A tyrosine on a loop near the N-terminus marked the site where a nanobody (VHH) was modelled against a bacterial xylose isomerase-like TIM barrel domain-containing protein. Structures and outcomes alike were computed rather than measured, so every statement about binding is a prediction drawn from a modelled interface.

Target sequence: MTGAHKRLSVHNVTFYGAPPAELQAHWAALGVSRLSILDNQLLDPQFPMLLRRNDYTVEAVYHLFAGGHLTSDPGAAREALIAVIDAAASVGAHTVYLLTGGRTGLTWPQAAERFAAMVAPCAVRAKAAGVVLAVENASSLYADIHIAHTLRDTVALAEMSDLGICIDLFHCWAEGDFEAQLPRALPRTALIQLSDYVLGDRALPGRAVPGDGAIPIEAFVAQALAAGYAHGFDLELIGPRIEREGRLESARRACDVVGAMLDKLGG

Starting nanobody: DVQLVESGGGLVQPGGSLRLSCAASESGLLSGDTAWYRQGPGEQRELVAVIMFYYFPRYADSVKGRFTISRDNAKNMVYLLMSNLRPEDTAVYYCNRDEGSPWGQGTQVTVSS

In silico complex, binder last:
Amino acid sequence: MTGAHKRLSVHNVTFYGAPPAELQAHWAALGVSRLSILDNQLLDPQFPMLLRRNDYTVEAVYHLFAGGHLTSDPGAAREALIAVIDAAASVGAHTVYLLTGGRTGLTWPQAAERFAAMVAPCAVRAKAAGVVLAVENASSLYADIHIAHTLRDTVALAEMSDLGICIDLFHCWAEGDFEAQLPRALPRTALIQLSDYVLGDRALPGRAVPGDGAIPIEAFVAQALAAGYAHGFDLELIGPRIEREGRLESARRACDVVGAMLDKLGG
Amino acid sequence: DVQLVESGGGLVQPGGSLRLSCAASESGLLSGDTAWYRQGPGEQRELVAVIMFYYFPRYADSVKGRFTISRDNAKNMVYLLMSNLRPEDTAVYYCNRDEGSPWGQGTQVTVSS
Repeated sequence: MTGAHKRLSVHNVTFYGAPPAELQAHWAALGVSRLSILDNQLLDPQFPMLLRRNDYTVEAVYHLFAGGHLTSDPGAAREALIAVIDAAASVGAHTVYLLTGGRTGLTWPQAAERFAAMVAPCAVRAKAAGVVLAVENASSLYADIHIAHTLRDTVALAEMSDLGICIDLFHCWAEGDFEAQLPRALPRTALIQLSDYVLGDRALPGRAVPGDGAIPIEAFVAQALAAGYAHGFDLELIGPRIEREGRLESARRACDVVGAMLDKLGG
Repeated sequence: DVQLVESGGGLVQPGGSLRLSCAASESGLLSGDTAWYRQGPGEQRELVAVIMFYYFPRYADSVKGRFTISRDNAKNMVYLLMSNLRPEDTAVYYCNRDEGSPWGQGTQVTVSS
């Protein structure tokens, strides 16, 4: 069988802008059965039909909370996220994961408290709908739309908000206290996202295909499995390097390399 | 309900520059892209640029290296900086969300030939 490993998902951001028929052709060529998607893809009624017709499973749905800034109207932010949670549940998605919105002028503790208060009704809705609501760690280069920039701060925020975690290894692998924070993060982790980084790349984002860079991906996957992590591994490939190397070829190589890691480790 | 308003068009000589603005009447509440389209006389509307997830931009081949899309989240604005303009860039420019929001009135860009 030429299918991708059962625990892998490919994030649809890699093929962003492609019409539904082209997306399906890419998924078929990769042999994937699990996908992560953007919330706005659920607005096209043809998209859920495409998923069901071809028996695809949704791993995760991305959402930018509060329109990207935490000083926005809480009611509007809540209504939008609740709609995304309900749409995600309707397609059987495991998780909805967030960038929080930027702090805009608040201190970090003020922003964290505001995020937790704003998201609280949405977290209740997610539990009722059978969807894990999670927060992602992401580079401070995205500080205009997000506040959880280290694994440490992401754990703290998830604890304050009673949310799960999306660990994006690309954003946190080089942190000095990574090893101390990982055992705290993993029990709350609903999704792990993987890509690589070639030292010296200055692109935004500078993501590379797993195996091409310096991130110790196999060691990290081994740690996660040893700690009992039972959810999927999401391949998020985007950026100038991925464009130059080819989106489909990059995704295929990533599926092969990480699939081989999972087979080796008994994942 | 999000209303998008285009501005910044005008008359410019070949080789000139303009910056178009796309303003939303309220914050963008979905993880959507904002895209610029253009429609020349008697032509179909075509995608020019989109600013995606994590601010990663994409461009039509005809404008790569000359146009730059950008976002100012605090002001709820998306911009299209057009440089080295050519007569074939003459069009009405529209911004829209990639989920099929209603089209605005657009902003006319005319590059004198």

Numbering runs sequentially along each chain and follows no antibody scheme. At the start, that tyrosine, target Y16, hydrogen-bonded to binder D33 (CDR1), R58 (CDR2) and D98 (CDR3), while the aromatic residues F53 to F56 of CDR2 spread across the neighbouring surface. A script chose the changes, and each candidate was built on and compared with the incumbent, the best design so far.

S31→E + F56→I + R58→W was predicted to be deleterious. No reliable pose emerged, so only the old contacts offered clues. Binder S31 had grazed target L64, F56 had lain against P205, I238 to P240 and E243, and R58 had bonded to the Y16 backbone. Isoleucine lacks the broad ring and tryptophan the flexible, charged reach, and either loss could have mattered.

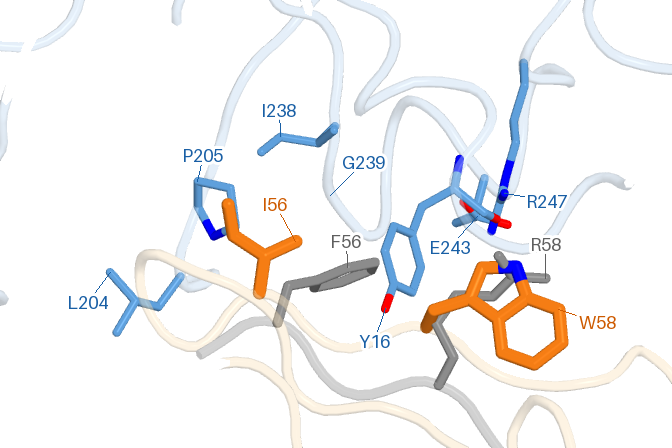
F56→I and R58→W near target Y16, P205, I238 and R247, with old side chains gray, new ones orange and target residues blue. Here and below, any dashes link polar atoms that lie close in one sampled model; some don't hold up in repeat predictions, and the text doesn't count them.

With M52→R + F56→R + R58→S, predicted binding was reduced, and the binder could not be placed with confidence. Its M52 had rested on target Y16. Putting charges at this position and at 56 probably suited their largely nonpolar partners poorly, and serine was likely too short to replace R58.

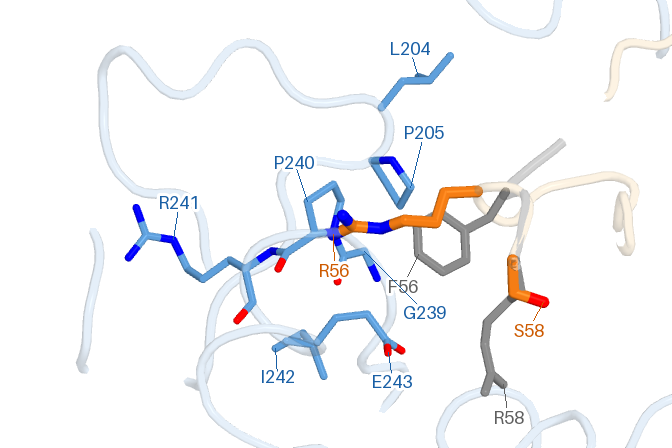
F56→R and R58→S, laid onto the earlier pose, near target P205, P240 and E243.

F53→Y + Y55→L was expected to hurt. Binder F53 had nestled against target V13, L38 and Y62, and Y55 had hydrogen-bonded to D144. The new pose was uncertain, but the changes may have buried a hydroxyl in a greasy spot while removing a useful one next door.

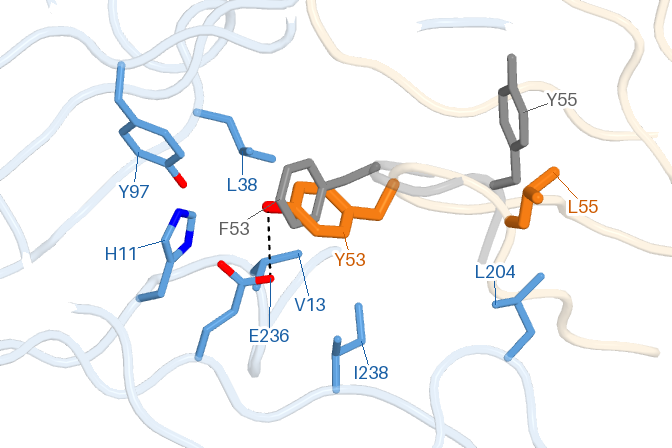
F53→Y and Y55→L near target V13, L38, L204 and I238.

For D33→E + F53→I + E99→N, the predicted effect was positive. Binder E33 gave up the hydrogen bond to target Y16 but stayed against it and reached L38. I53 kept the partners of F53, so a ring appeared dispensable there. In CDR3, N99 settled against target N40 and L43, where glutamate had only brushed L43; shedding a negative charge near target D39 and D44 may have helped. This candidate became the incumbent, with no single change isolated as the cause.

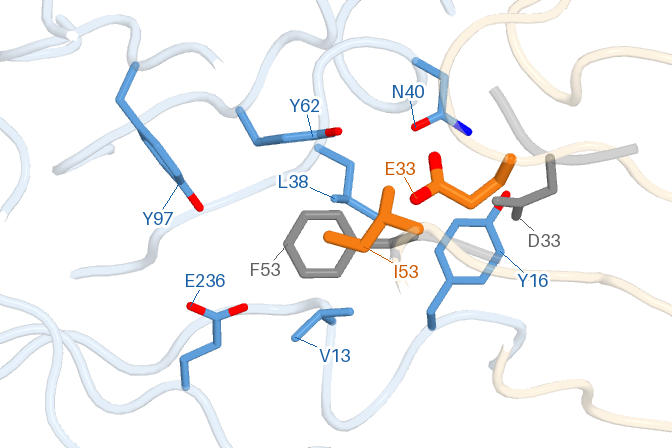
F53→I and D33→E near target V13, Y16, L38 and Y62.

L29→R + E33→D + V50→T left predicted binding essentially unchanged. Binder residue 29 moved from target A66 to G67, and neither D33 nor T50 kept steady contact, although both predecessors had touched Y16. Binder F56 regained P205 and I238, perhaps offsetting those losses. The incumbent stayed.

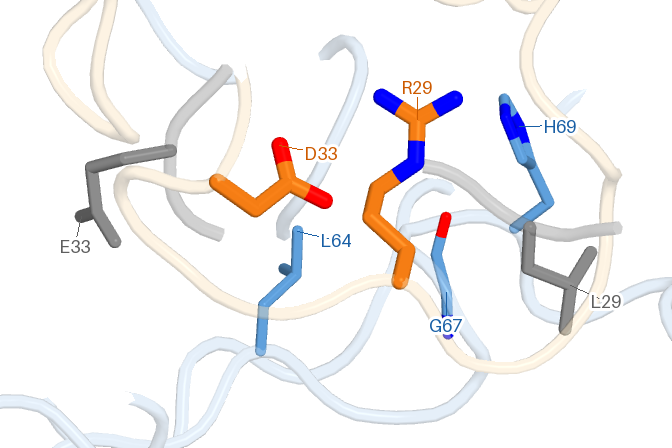
L29→R and E33→D, with the old binder laid onto the new pose, near target L64, G67 and H69.

Y55→H + F56→G + R58→Y was predicted to be strongly deleterious. In the incumbent, binder Y55 bonded to target D144, F56 covered G239, P240 and E243, and R58 paired with E243 while bonding to the T14 and Y16 backbone. The candidate had no dependable pose, plausibly because it removed both the phenyl ring and the salt bridge.

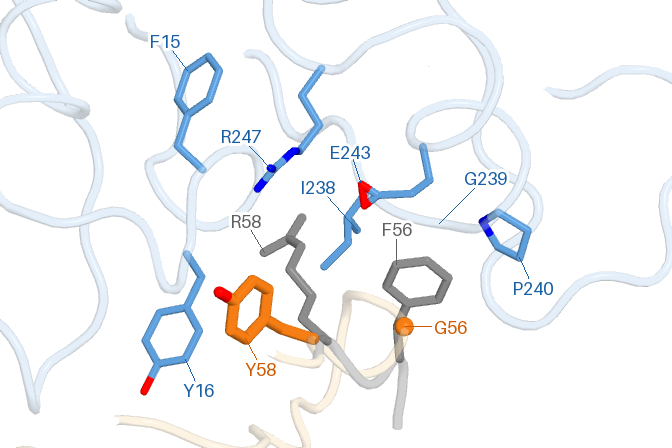
R58→Y and F56→G, laid onto the earlier pose, near target Y16, P240, E243 and R247.

Predicted binding fell sharply with L29→F + Y55→G + F56→L. The model settled on no convincing pose even though binder R58 remained. Glycine could not bond to target D144 as Y55 had, and leucine may have fitted the G239–P240 loop less well than a flat ring. A bulkier residue 29 beside target A66 could also have contributed.

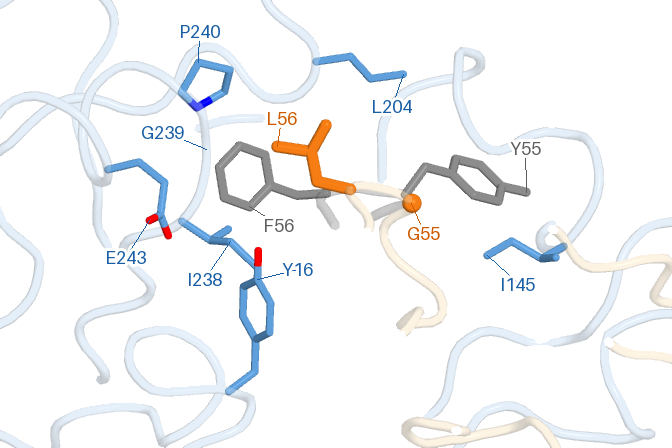
F56→L and Y55→G near target I145, L204, I238 and P240.

G28→S + S31→A + Y54→T was predicted to be beneficial. The pose shifted: binder A31 lay against target Y62, H63 and L64, where serine had merely skimmed L64, and the backbones of A31 and G32 bonded to target D39. Binder T54 kept Y142 but lost the tyrosine's contact with P205 and its bond to E236. Residue 28 made no steady contact in either form. A smaller residue 54 may have let CDR1 settle closer, though it was not tested alone. All three changes were carried forward.

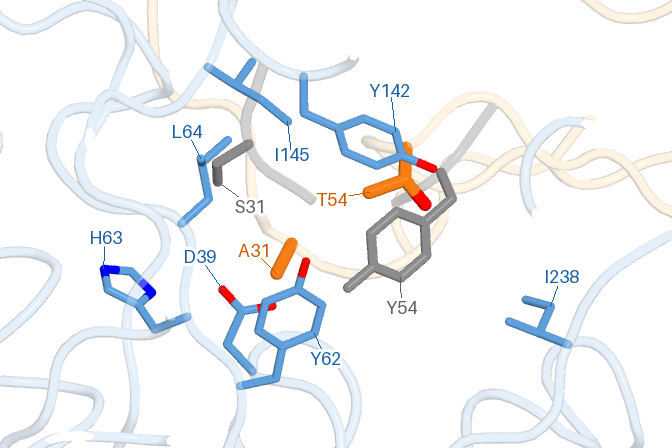
Y54→T and S31→A near target D39, Y62, L64 and Y142.

G32→I + I53→T + R58→K was expected to hurt badly. The candidate lacked a trustworthy pose. Binder G32 had bonded to target D39, I53 had touched L64 and I145, and R58 had bonded to the backbone of V13, T14 and Y16. Lysine keeps the charge but lacks arginine's spread of hydrogen-bond donors, which may explain part of the loss. Extra bulk at 32 or polarity at 53 could also have been responsible.

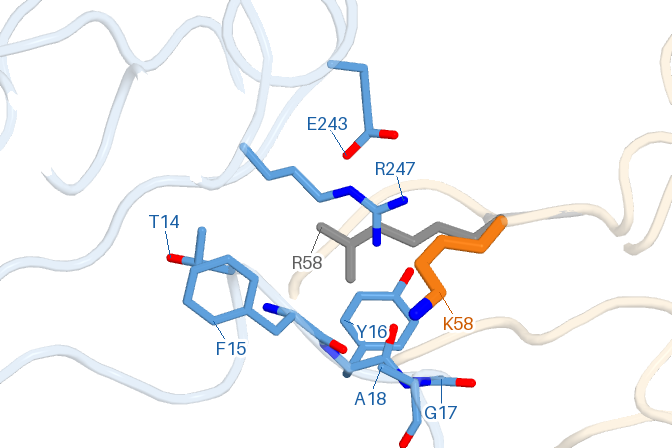
R58→K, laid onto the earlier pose, near target T14, Y16, E243 and R247.

With G32→T + M52→I, predicted binding was improved. The pose moved again, and binder T32 met target Y62 as the bonds from residues 31 and 32 to D39 disappeared. I52 retained methionine's partners V13 and Y16 and added I238, while binder Y55 gained Y142. Better nonpolar packing seemed to outweigh both the lost bonds and the approach of binder E33 to the like-charged D39. Position 32 evidently did not require glycine, and this became the incumbent.

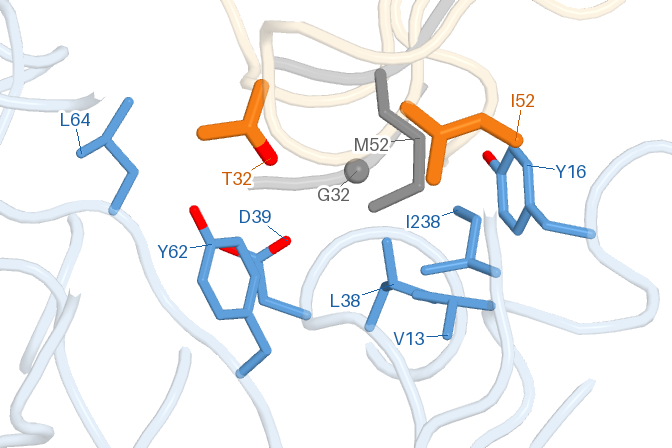
M52→I and G32→T near target V13, Y16, Y62 and I238.

The predicted effect of T54→I + D98→I + N99→L was strongly negative. Binder I54 engaged target Y62 and Y142, where threonine had only grazed L64 and I145. In CDR3, however, I98 lost aspartate's bonds to target Y16 and N40, and binder L99 lay against P20 and D44 without the former backbone bond to D44. Losing these polar links probably cost more than the added packing returned.

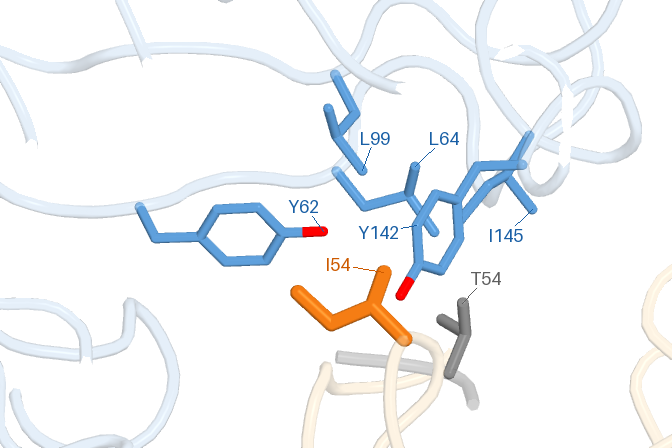
T54→I near target Y62, L64, Y142 and I145.

T54→E + R58→N greatly reduced predicted binding. Binder E54 bonded to target Y62 and touched Y142, but N58 made only glancing contact with Y16 and R247. The short, neutral side chain lost arginine's backbone bonds and its salt bridge to target E243, a likely source of the decline.

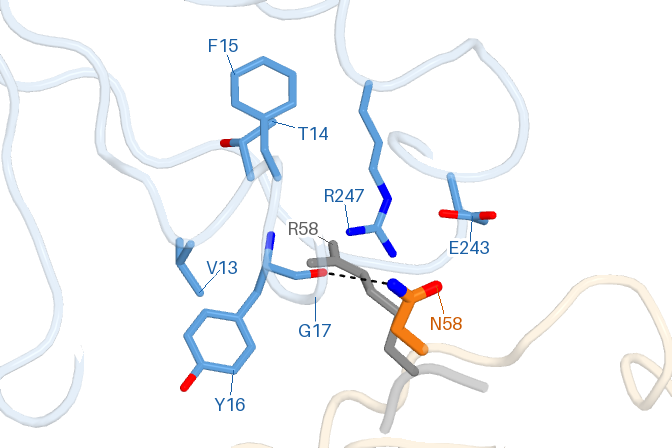
R58→N near target V13, T14, Y16 and E243.

L30→F + T54→E + R58→N was also predicted to be highly deleterious. Binder residue 30 had no steady partner before or after. E54 lay against target Y62 and Y142, and N58 bonded to Y16 through backbone, but the links to target V13, T14 and E243 were missing. Binder E33 also left Y16 and L38.

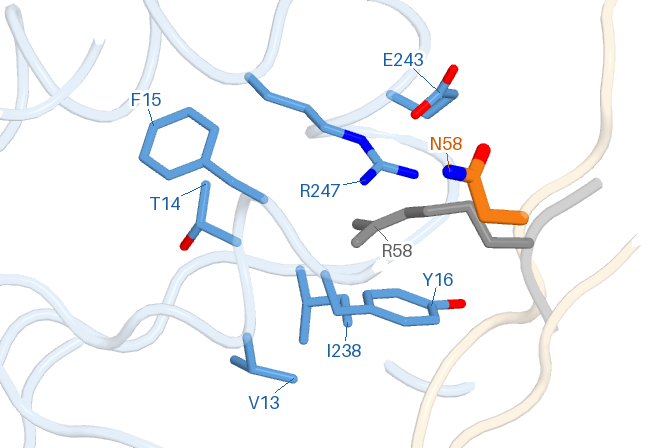
R58→N near target T14, Y16, E243 and R247.

For V50→I + T54→E + R58→N, the predicted effect was large and negative. Binder I50 extended valine's contact with target Y16 to G17, and N58 bonded to Y16 and R247, still without a salt bridge. E54 came close to the acidic target residues E136 and E236, a possible further penalty. Because E54 and N58 always appeared together, their shares could not be separated.

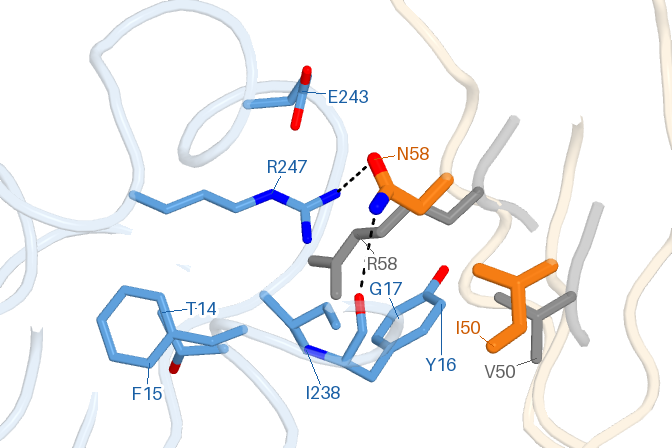
R58→N and V50→I near target Y16, G17, E243 and R247.

The best design overall carried G28→S + S31→A + G32→T + D33→E + M52→I + F53→I + Y54→T + E99→N. Its predicted binding was far better than that of the start, with a moderately confident interface.

Final nanobody: DVQLVESGGGLVQPGGSLRLSCAASESSLLATETAWYRQGPGEQRELVAVIIITYFPRYADSVKGRFTISRDNAKNMVYLLMSNLRPEDTAVYYCNRDNGSPWGQGTQVTVSS

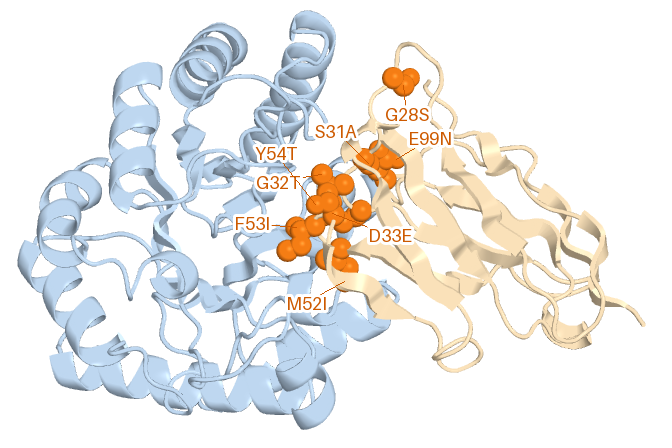
The whole final complex, with the target pale blue, the binder pale orange and side chains that differ from the start as orange spheres.

The predictions favored a binder that surrounded target Y16, with E33, V50 and I52 packed against it and D98 hydrogen-bonded to it. They favored arginine at binder 58, reaching the target's V13, T14 and Y16 backbone and pairing with E243 despite the nearby R247. Aromatic side chains suited binder 55 and 56, with tyrosine against target Y142, L204 and P205 and phenylalanine across I238 to P240. Every candidate that replaced Y55, F56 or R58 fared worse, though always with other changes present.

Elsewhere, the predictions favored compact side chains at binder 31, 32 and 54, isoleucine at 52 and 53, and polar residues at 98 and 99 beside target N40 and D44. They argued against charges at 52, 54 and 56, against hydrophobic replacements for that CDR3 pair, and against trading the bonds of R58 for new contacts elsewhere.